# Substitutions in a minibinder against an ArsR family protein

The target was a putative transcriptional regulatory protein of the ArsR family, from Pseudomonadota.

Target sequence: MEISHAVAALGALAQQTRLRVFRLLITEGAKGLPATEIAARLGVRRNLMSAHLRALHQAGLSISRREGRQIYHAVDVAAVRHLLTFLVQDCCQGNADQCASLLNDILPLTGCKGEASMGQELLN

Starting binder sequence: QFKSIDEYLDFHAELHAKFFPNEEDKEVVKQFFELIKNDPKLSDEEKKQIAQEFEEDMAENIREELAQ

The two are predicted to dock like this:
Amino acid sequence: MEISHAVAALGALAQQTRLRVFRLLITEGAKGLPATEIAARLGVRRNLMSAHLRALHQAGLSISRREGRQIYHAVDVAAVRHLLTFLVQDCCQGNADQCASLLNDILPLTGCKGEASMGQELLN
Amino acid sequence: QFKSIDEYLDFHAELHAKFFPNEEDKEVVKQFFELIKNDPKLSDEEKKQIAQEFEEDMAENIREELAQ
């Protein structure tokens, strides 16, 4: 990933509503959501939501697909991986302990850690 | 009436941004039209169509608000 592409992606996320859209779509996974549902959940007018979604898509952070009459938007997980790699790829230059501490704070992706323990407690 | 697609898009950016009282929303609208203007993959006809669709969505929102 080139620095100009990283700047564009970060610029697209540097807006309160677009960051909320990004975080919402991350939780929806590959299925994504139609623009009308995203707008409704965030309380944003539909034409403004269209502008936000175009900005995310043009920055390469989202993908769209048509299902019937609906256009679904989802986060492009590969693009996010490339951005995160770009930001941290030189992490270990000269300070292995700081690099290890940073990377250990990033949660393992196994099991999508969260509140799953509540269900297991109820089984007991 | 407009001498270029860029002049057309700049006019629409200023016009539609005035509809939103929130400064953050005005900036979103202006950035939207800048993205369209500078997109190398879009023809002038496609840029005009996207701007017209934005205008139609805004007019529909206004009609919906007045009907409430």

All structures and binding effects described here were predicted by computation, and none was measured in a laboratory.

## Mutant 1: S43T

Ser43 lay in a binder loop and had no lasting contact with the target. The model indicated that S43T left the interface about as strong as in the starting design. Thr43 did not engage the target either, so its extra methyl group probably had nothing to act on. The starting design remained the current lead.

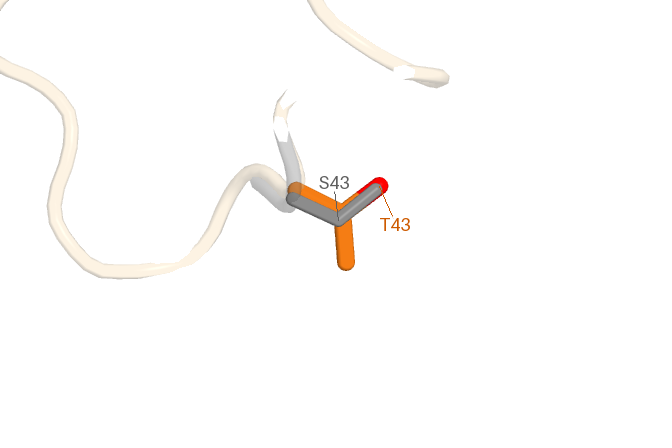
S43T is shown with the old side chain in gray and the new one in orange, while target residues, blue in close-ups, are too distant to appear. Only one of the repeated predictions is pictured each time, with dashes for its possible hydrogen bonds; only those that persist from model to model count as bonds in the text.

## Mutant 2: E65K

Glu65, in binder helix 3, formed a salt bridge with target Arg45. The E65K mutant was predicted to keep roughly the affinity of the current lead, and it was not adopted. Lys65 found no regular partner, and the bridge from binder Glu64 to target Arg46 also disappeared. Tolerance of a charge reversal suggested that these bridges contributed little, as is common for ion pairs exposed to water.

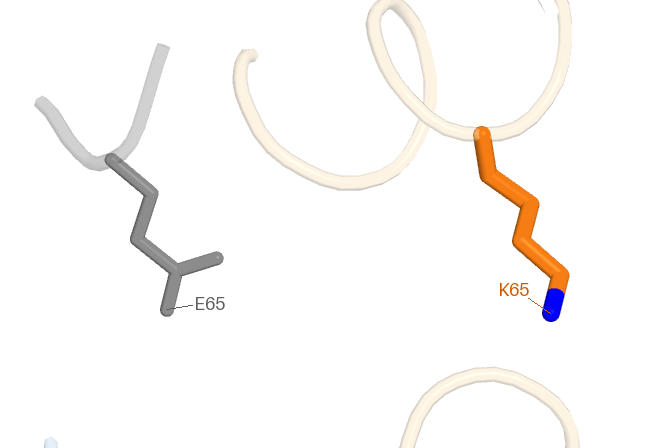
E65K is shown with the old binder overlaid on the new pose and no target residue near enough to draw.

## Mutant 3: E65H

The same glutamate, the partner of target Arg45, was changed to histidine. In terms of predicted binding, E65H was neither a gain nor a loss, and the current lead stood. His65 made no persistent contact, and binder Glu64 again lost its bridge to target Arg46, while binder Asp39 gained one to target Arg54. An acid at position 65 again appeared dispensable.

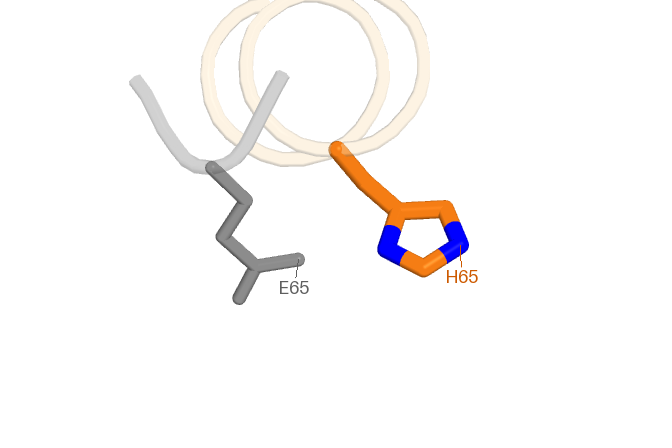
E65H is shown with the old binder superimposed on the new pose, beyond drawing range of any target residue.

## Mutant 4: F54R

Phe54, in binder helix 3, rested against target Asn47. When F54R was made, predicted binding fell sharply, and the substitution was dropped. The mutant could not be placed reliably on the target, so its contacts were unknown. Plausibly, a flexible, charged chain could not replace the packing of an aromatic ring, particularly near an arginine-rich target surface.

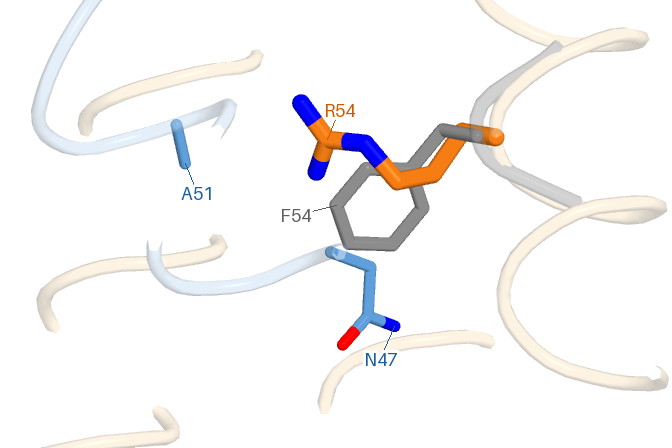
F54R is overlaid on the earlier design's pose, beside target Asn47 and Ala51.

## Mutant 5: N61D

Asn61, in binder helix 3, only grazed target Arg45, Arg46 and Asn47. According to the model, N61D strengthened the interface, and this mutant became the current lead.

Asp61 packed against target Arg46, formed a salt bridge with its side chain and hydrogen-bonded to its backbone. Aspartate has nearly the shape of asparagine but carries a negative charge. The gain therefore probably came from placing a carboxylate where it could both pair with the arginine and accept a backbone hydrogen bond.

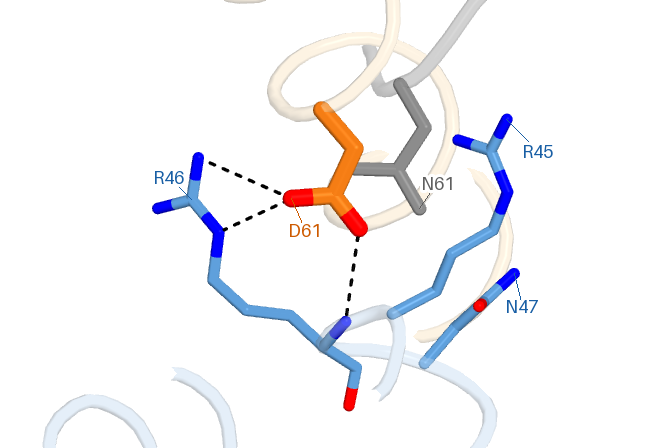
N61D is shown with target Arg45, Arg46 and Asn47.

## Mutant 6: M58G/E60D

In binder helix 3, Met58 lay against target Asn47, and Glu60 had only marginal contact with target Arg46. The M58G/E60D mutant was predicted to gain affinity, and both substitutions joined N61D in the current lead.

Gly58 scarcely reached target Asn47, Asp60 stayed at the fringe of target Arg46, and binder Phe19 lost its packing against target Arg45. These contacts did not explain the gain. Removing a bulky side chain may have let the helix settle more favorably, but this mutant alone could not separate the two substitutions.

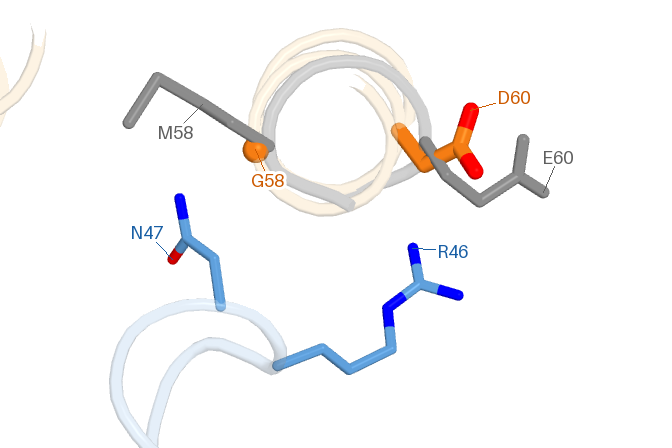
M58G/E60D is shown with target Arg46 and Asn47.

## Mutant 7: L42Q/G58I

Leu42, in a binder loop, brushed target Arg54, and Gly58 in helix 3 brushed target Asn47. For modelled binding, L42Q/G58I was a large step backward, and the current lead was kept.

Gln42 and Ile58 made similarly faint contacts, but binder Asp61 lost its hydrogen bond to the backbone of target Arg46. A branched side chain one turn from Asp61 may have disturbed the seating of the helix. A cost from the polar Gln42 could not be excluded.

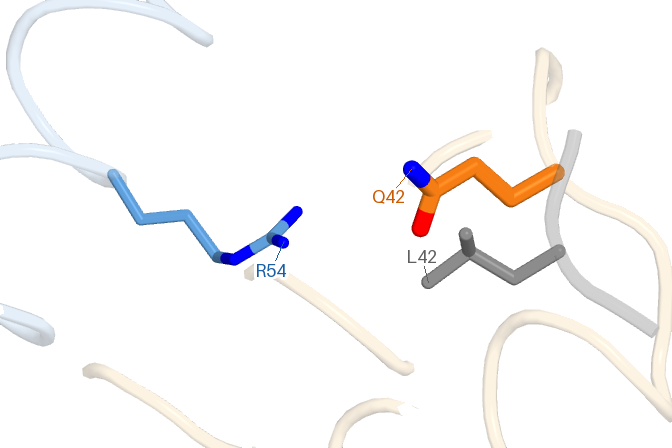
The L42Q substitution is shown with target Arg54.

## Mutant 8: V29A/D61T

Val29, in binder helix 2, lightly touched target Leu48. Binder Asp61 leaned on target Arg45 and held target Arg46 through its salt bridge and backbone hydrogen bond. With V29A/D61T, computed binding dropped steeply, and the pair was discarded.

Ala29 still skimmed target Leu48, whereas Thr61 retained only the packing against target Arg45. Losing the hold on Arg46 was the likelier cause, although the effect of V29A was not isolated.

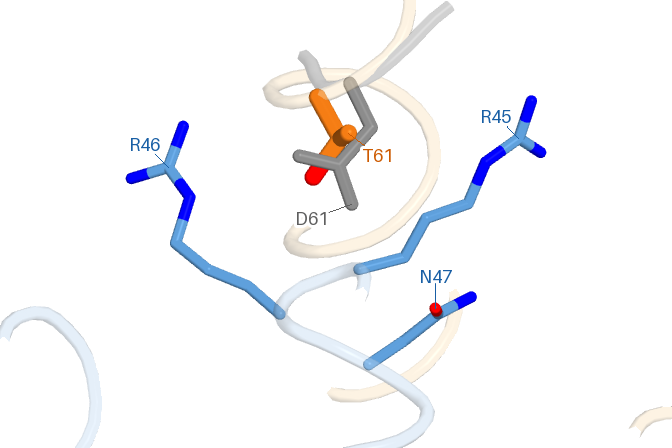
The D61T substitution is shown with target Arg45, Arg46 and Asn47.

## Mutant 9: L35E

Leu35, in binder helix 2, packed against target Arg54 and Gln58 in the current lead. The model gave L35E a stronger interface, and the substitution was carried forward with N61D and M58G/E60D.

Glu35 formed a salt bridge with target Arg54 and a hydrogen bond with target Gln58, and binder Asp39 also gained a bridge to that arginine. Leucine could offer these polar neighbors only a nonpolar surface. Glutamate probably suited them better because it complemented their charge and hydrogen-bond donors.

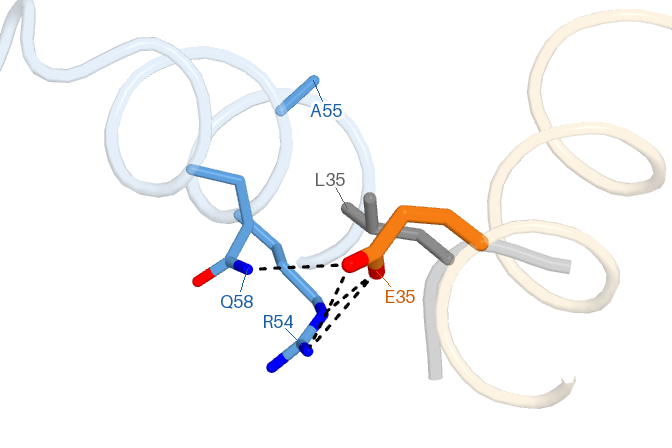
L35E is shown with target Arg54, Ala55 and Gln58.

## Mutant 10: D61L

Binder Asp61 sat against target Arg45 and Arg46, bonding to both the side chain and the backbone of the latter. The D61L mutant was predicted to lose a great deal of affinity and was set aside.

Leu61 kept only the packing against target Arg45. As a single substitution, it tied the loss directly to position 61. The likely reason was that a hydrocarbon side chain could neither balance a positive charge nor accept a hydrogen bond.

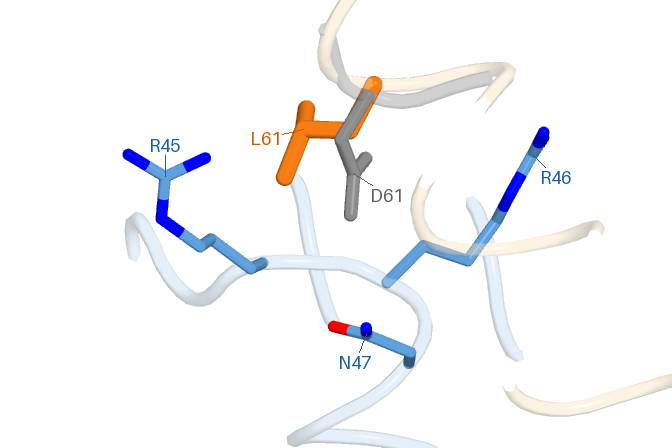
D61L is shown with target Arg45, Arg46 and Asn47.

## Mutant 11: F54D

Binder Phe54, still packed against target Asn47, was changed to aspartate. In predicted binding, F54D was a major setback, and the current lead was unchanged. No dependable bound arrangement emerged. Since both arginine and aspartate fared badly here, loss of the large nonpolar ring seemed a better explanation than the sign of the charge.

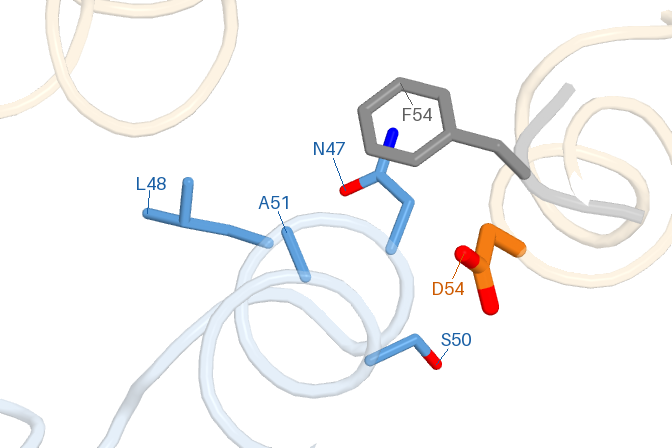
F54D is overlaid on the earlier design's pose, with target Asn47, Leu48, Ser50 and Ala51.

## Mutant 12: F20Y/F54L

Phe20, in a binder loop, contacted target Arg45 and Leu48, while binder Phe54 contacted target Asn47. When F20Y/F54L was introduced, predicted binding went far down, and neither substitution was kept.

Tyr20 preserved the old packing and added a hydrogen bond to target Asn47, and Leu54 still lay against that asparagine. The contacts thus left the loss unexplained. It was consistent with a need for the ring at position 54, but the new tyrosine hydroxyl could also have carried a cost.

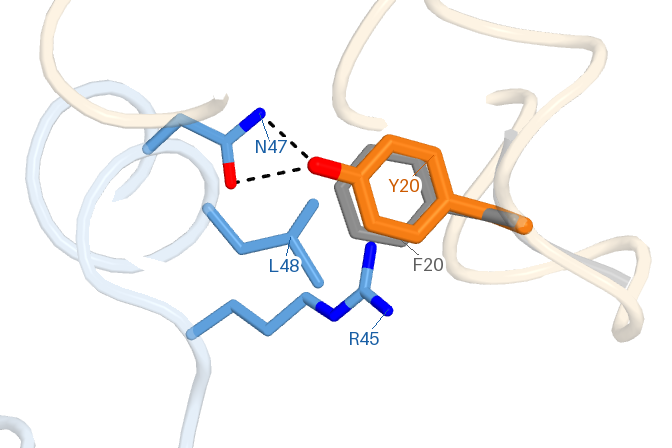
The F20Y substitution is shown with target Arg45, Asn47 and Leu48.

## Mutant 13: D60E

In the current lead, binder Asp60 made a hydrogen bond through its backbone to target Arg46. The model showed about the same interface strength with D60E, so Asp60 stayed.

Glu60 made only glancing contact with that arginine, suggesting that the hydrogen bond mattered little. This substitution also reversed half of M58G/E60D. Its neutrality pointed to M58G as the source of that earlier gain, with the caveat that Glu35 was now present.

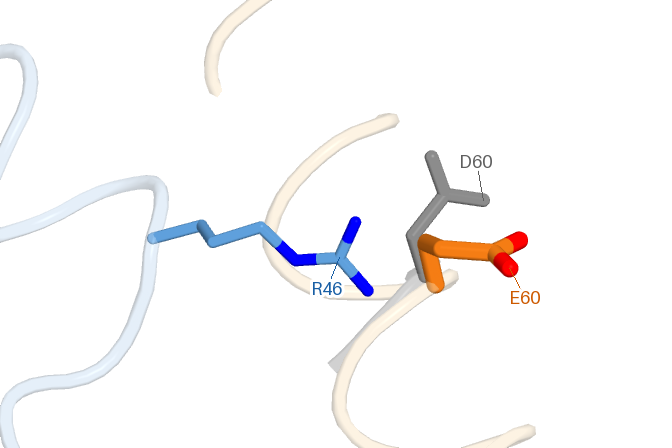
D60E is shown with target Arg46.

## Mutant 14: D61T/E64V

Asp61 and Glu64, in binder helix 3, both formed salt bridges with target Arg46. Asp61 also bonded to its backbone and packed against it and target Arg45. The D61T/E64V mutant had much lower expected affinity and did not replace the current lead.

Thr61 packed only against target Arg45, and Val64 had no stable contact. The Glu64 bridge had been lost without penalty in the position 65 mutants, so D61T was the stronger suspect, though valine's poor helix propensity might have added to the loss.

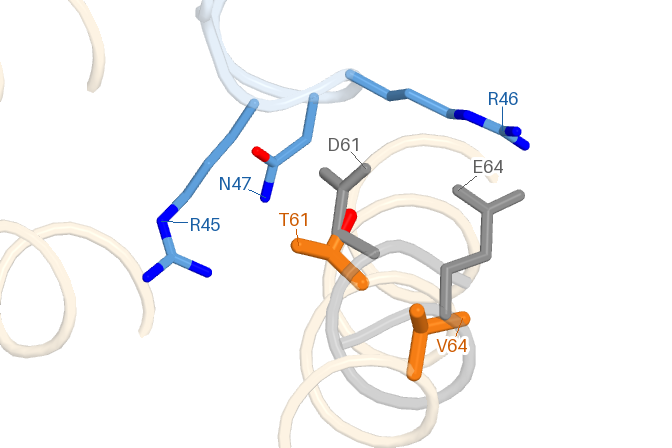
D61T/E64V is shown with target Arg45, Arg46 and Asn47.

## Mutant 15: V28T/F32Y

In binder helix 2, Val28 fitted against target Leu48 and His52, and Phe32 against target Ala51 and Arg54. With V28T/F32Y, modelled binding decreased greatly, and the current lead was retained.

The mutant's position on the target was too uncertain to assign contacts. Each substitution put a hydroxyl group on a nonpolar packing surface, and burying a hydroxyl without a partner is costly. Either or both may have paid that penalty.

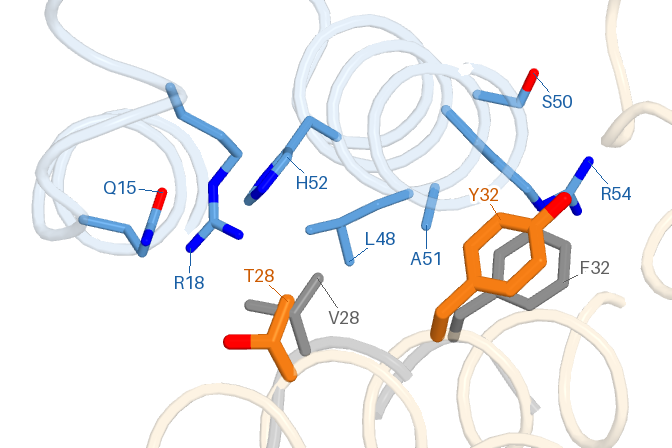
V28T/F32Y is overlaid on the earlier design's pose, with target Gln15, Arg18, Leu48, Ser50, Ala51, His52 and Arg54.

## Mutant 16: D25Q/E65D

Asp25, in binder helix 2, packed against target Leu48, and binder Glu65 paired with target Arg45. The model indicated that D25Q/E65D severely weakened the interface, and the pair was not carried forward.

No trustworthy pose was available to explain the result. Position 65 had accepted lysine and histidine, which cast suspicion on the longer, uncharged Gln25. Those comparisons used the starting design, however, and D25Q was never tested alone.

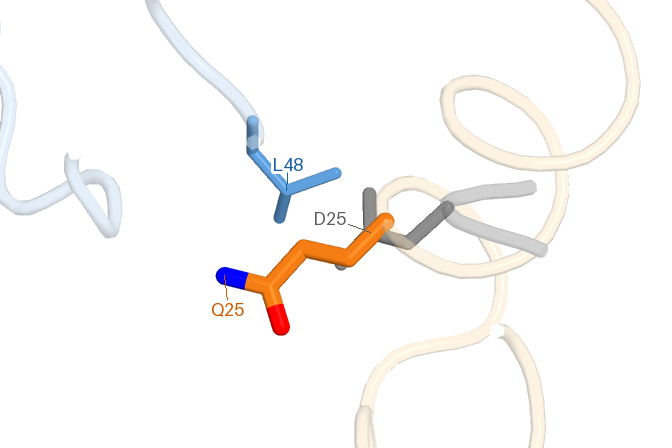
The D25Q substitution is shown with target Leu48.

## The final design: L35E/M58G/E60D/N61D

The best design overall was mutant 9, which carried L35E/M58G/E60D/N61D. It was predicted to bind far better than the starting design, and its interface was modelled with confidence.

Final binder sequence: QFKSIDEYLDFHAELHAKFFPNEEDKEVVKQFFEEIKNDPKLSDEEKKQIAQEFEEDGADDIREELAQ

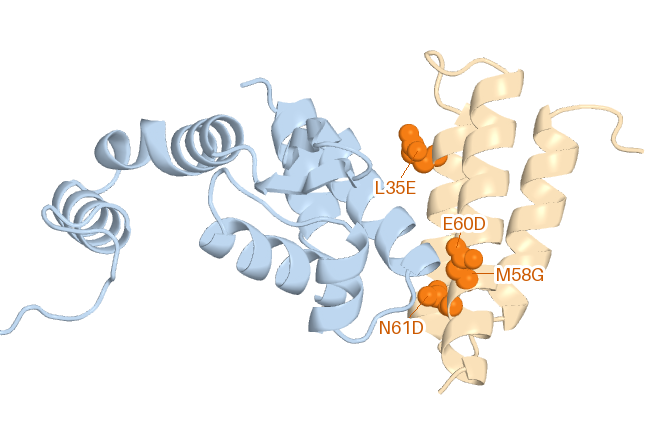
The final complex is shown with the target in pale blue, the binder in pale orange and the side chains that differ from the start as orange spheres.

## What this target wanted from a binder

The predictions favored acidic side chains placed precisely against the target's arginines. The clearest case was binder Asp61, which engaged the side chain and backbone of target Arg46. Binder Glu35 complemented target Arg54 and Gln58, joined by binder Asp39. Other acids mattered less: position 60 accepted aspartate or glutamate, and the bridges from Glu64 and Glu65 were expendable in the starting design. Binder Glu24, Ile36 and Asp57 also contacted the target in the final model but were never varied.

The predictions also favored keeping nonpolar packing, with binder Phe54 against target Asn47 and, on the evidence of paired substitutions only, binder Phe20 and Val28 against target Leu48 and binder Phe32 against target Ala51. With similar caution, they favored glycine at binder position 58 and aspartate at 25.

The changes to avoid, by these predictions, were a neutral residue at position 61, either charge at 54, and probably bulk at 58 or hydroxyl groups on the Val28 and Phe32 surface. Although the target site was rich in arginine, added negative charge helped only where it had a well-placed partner.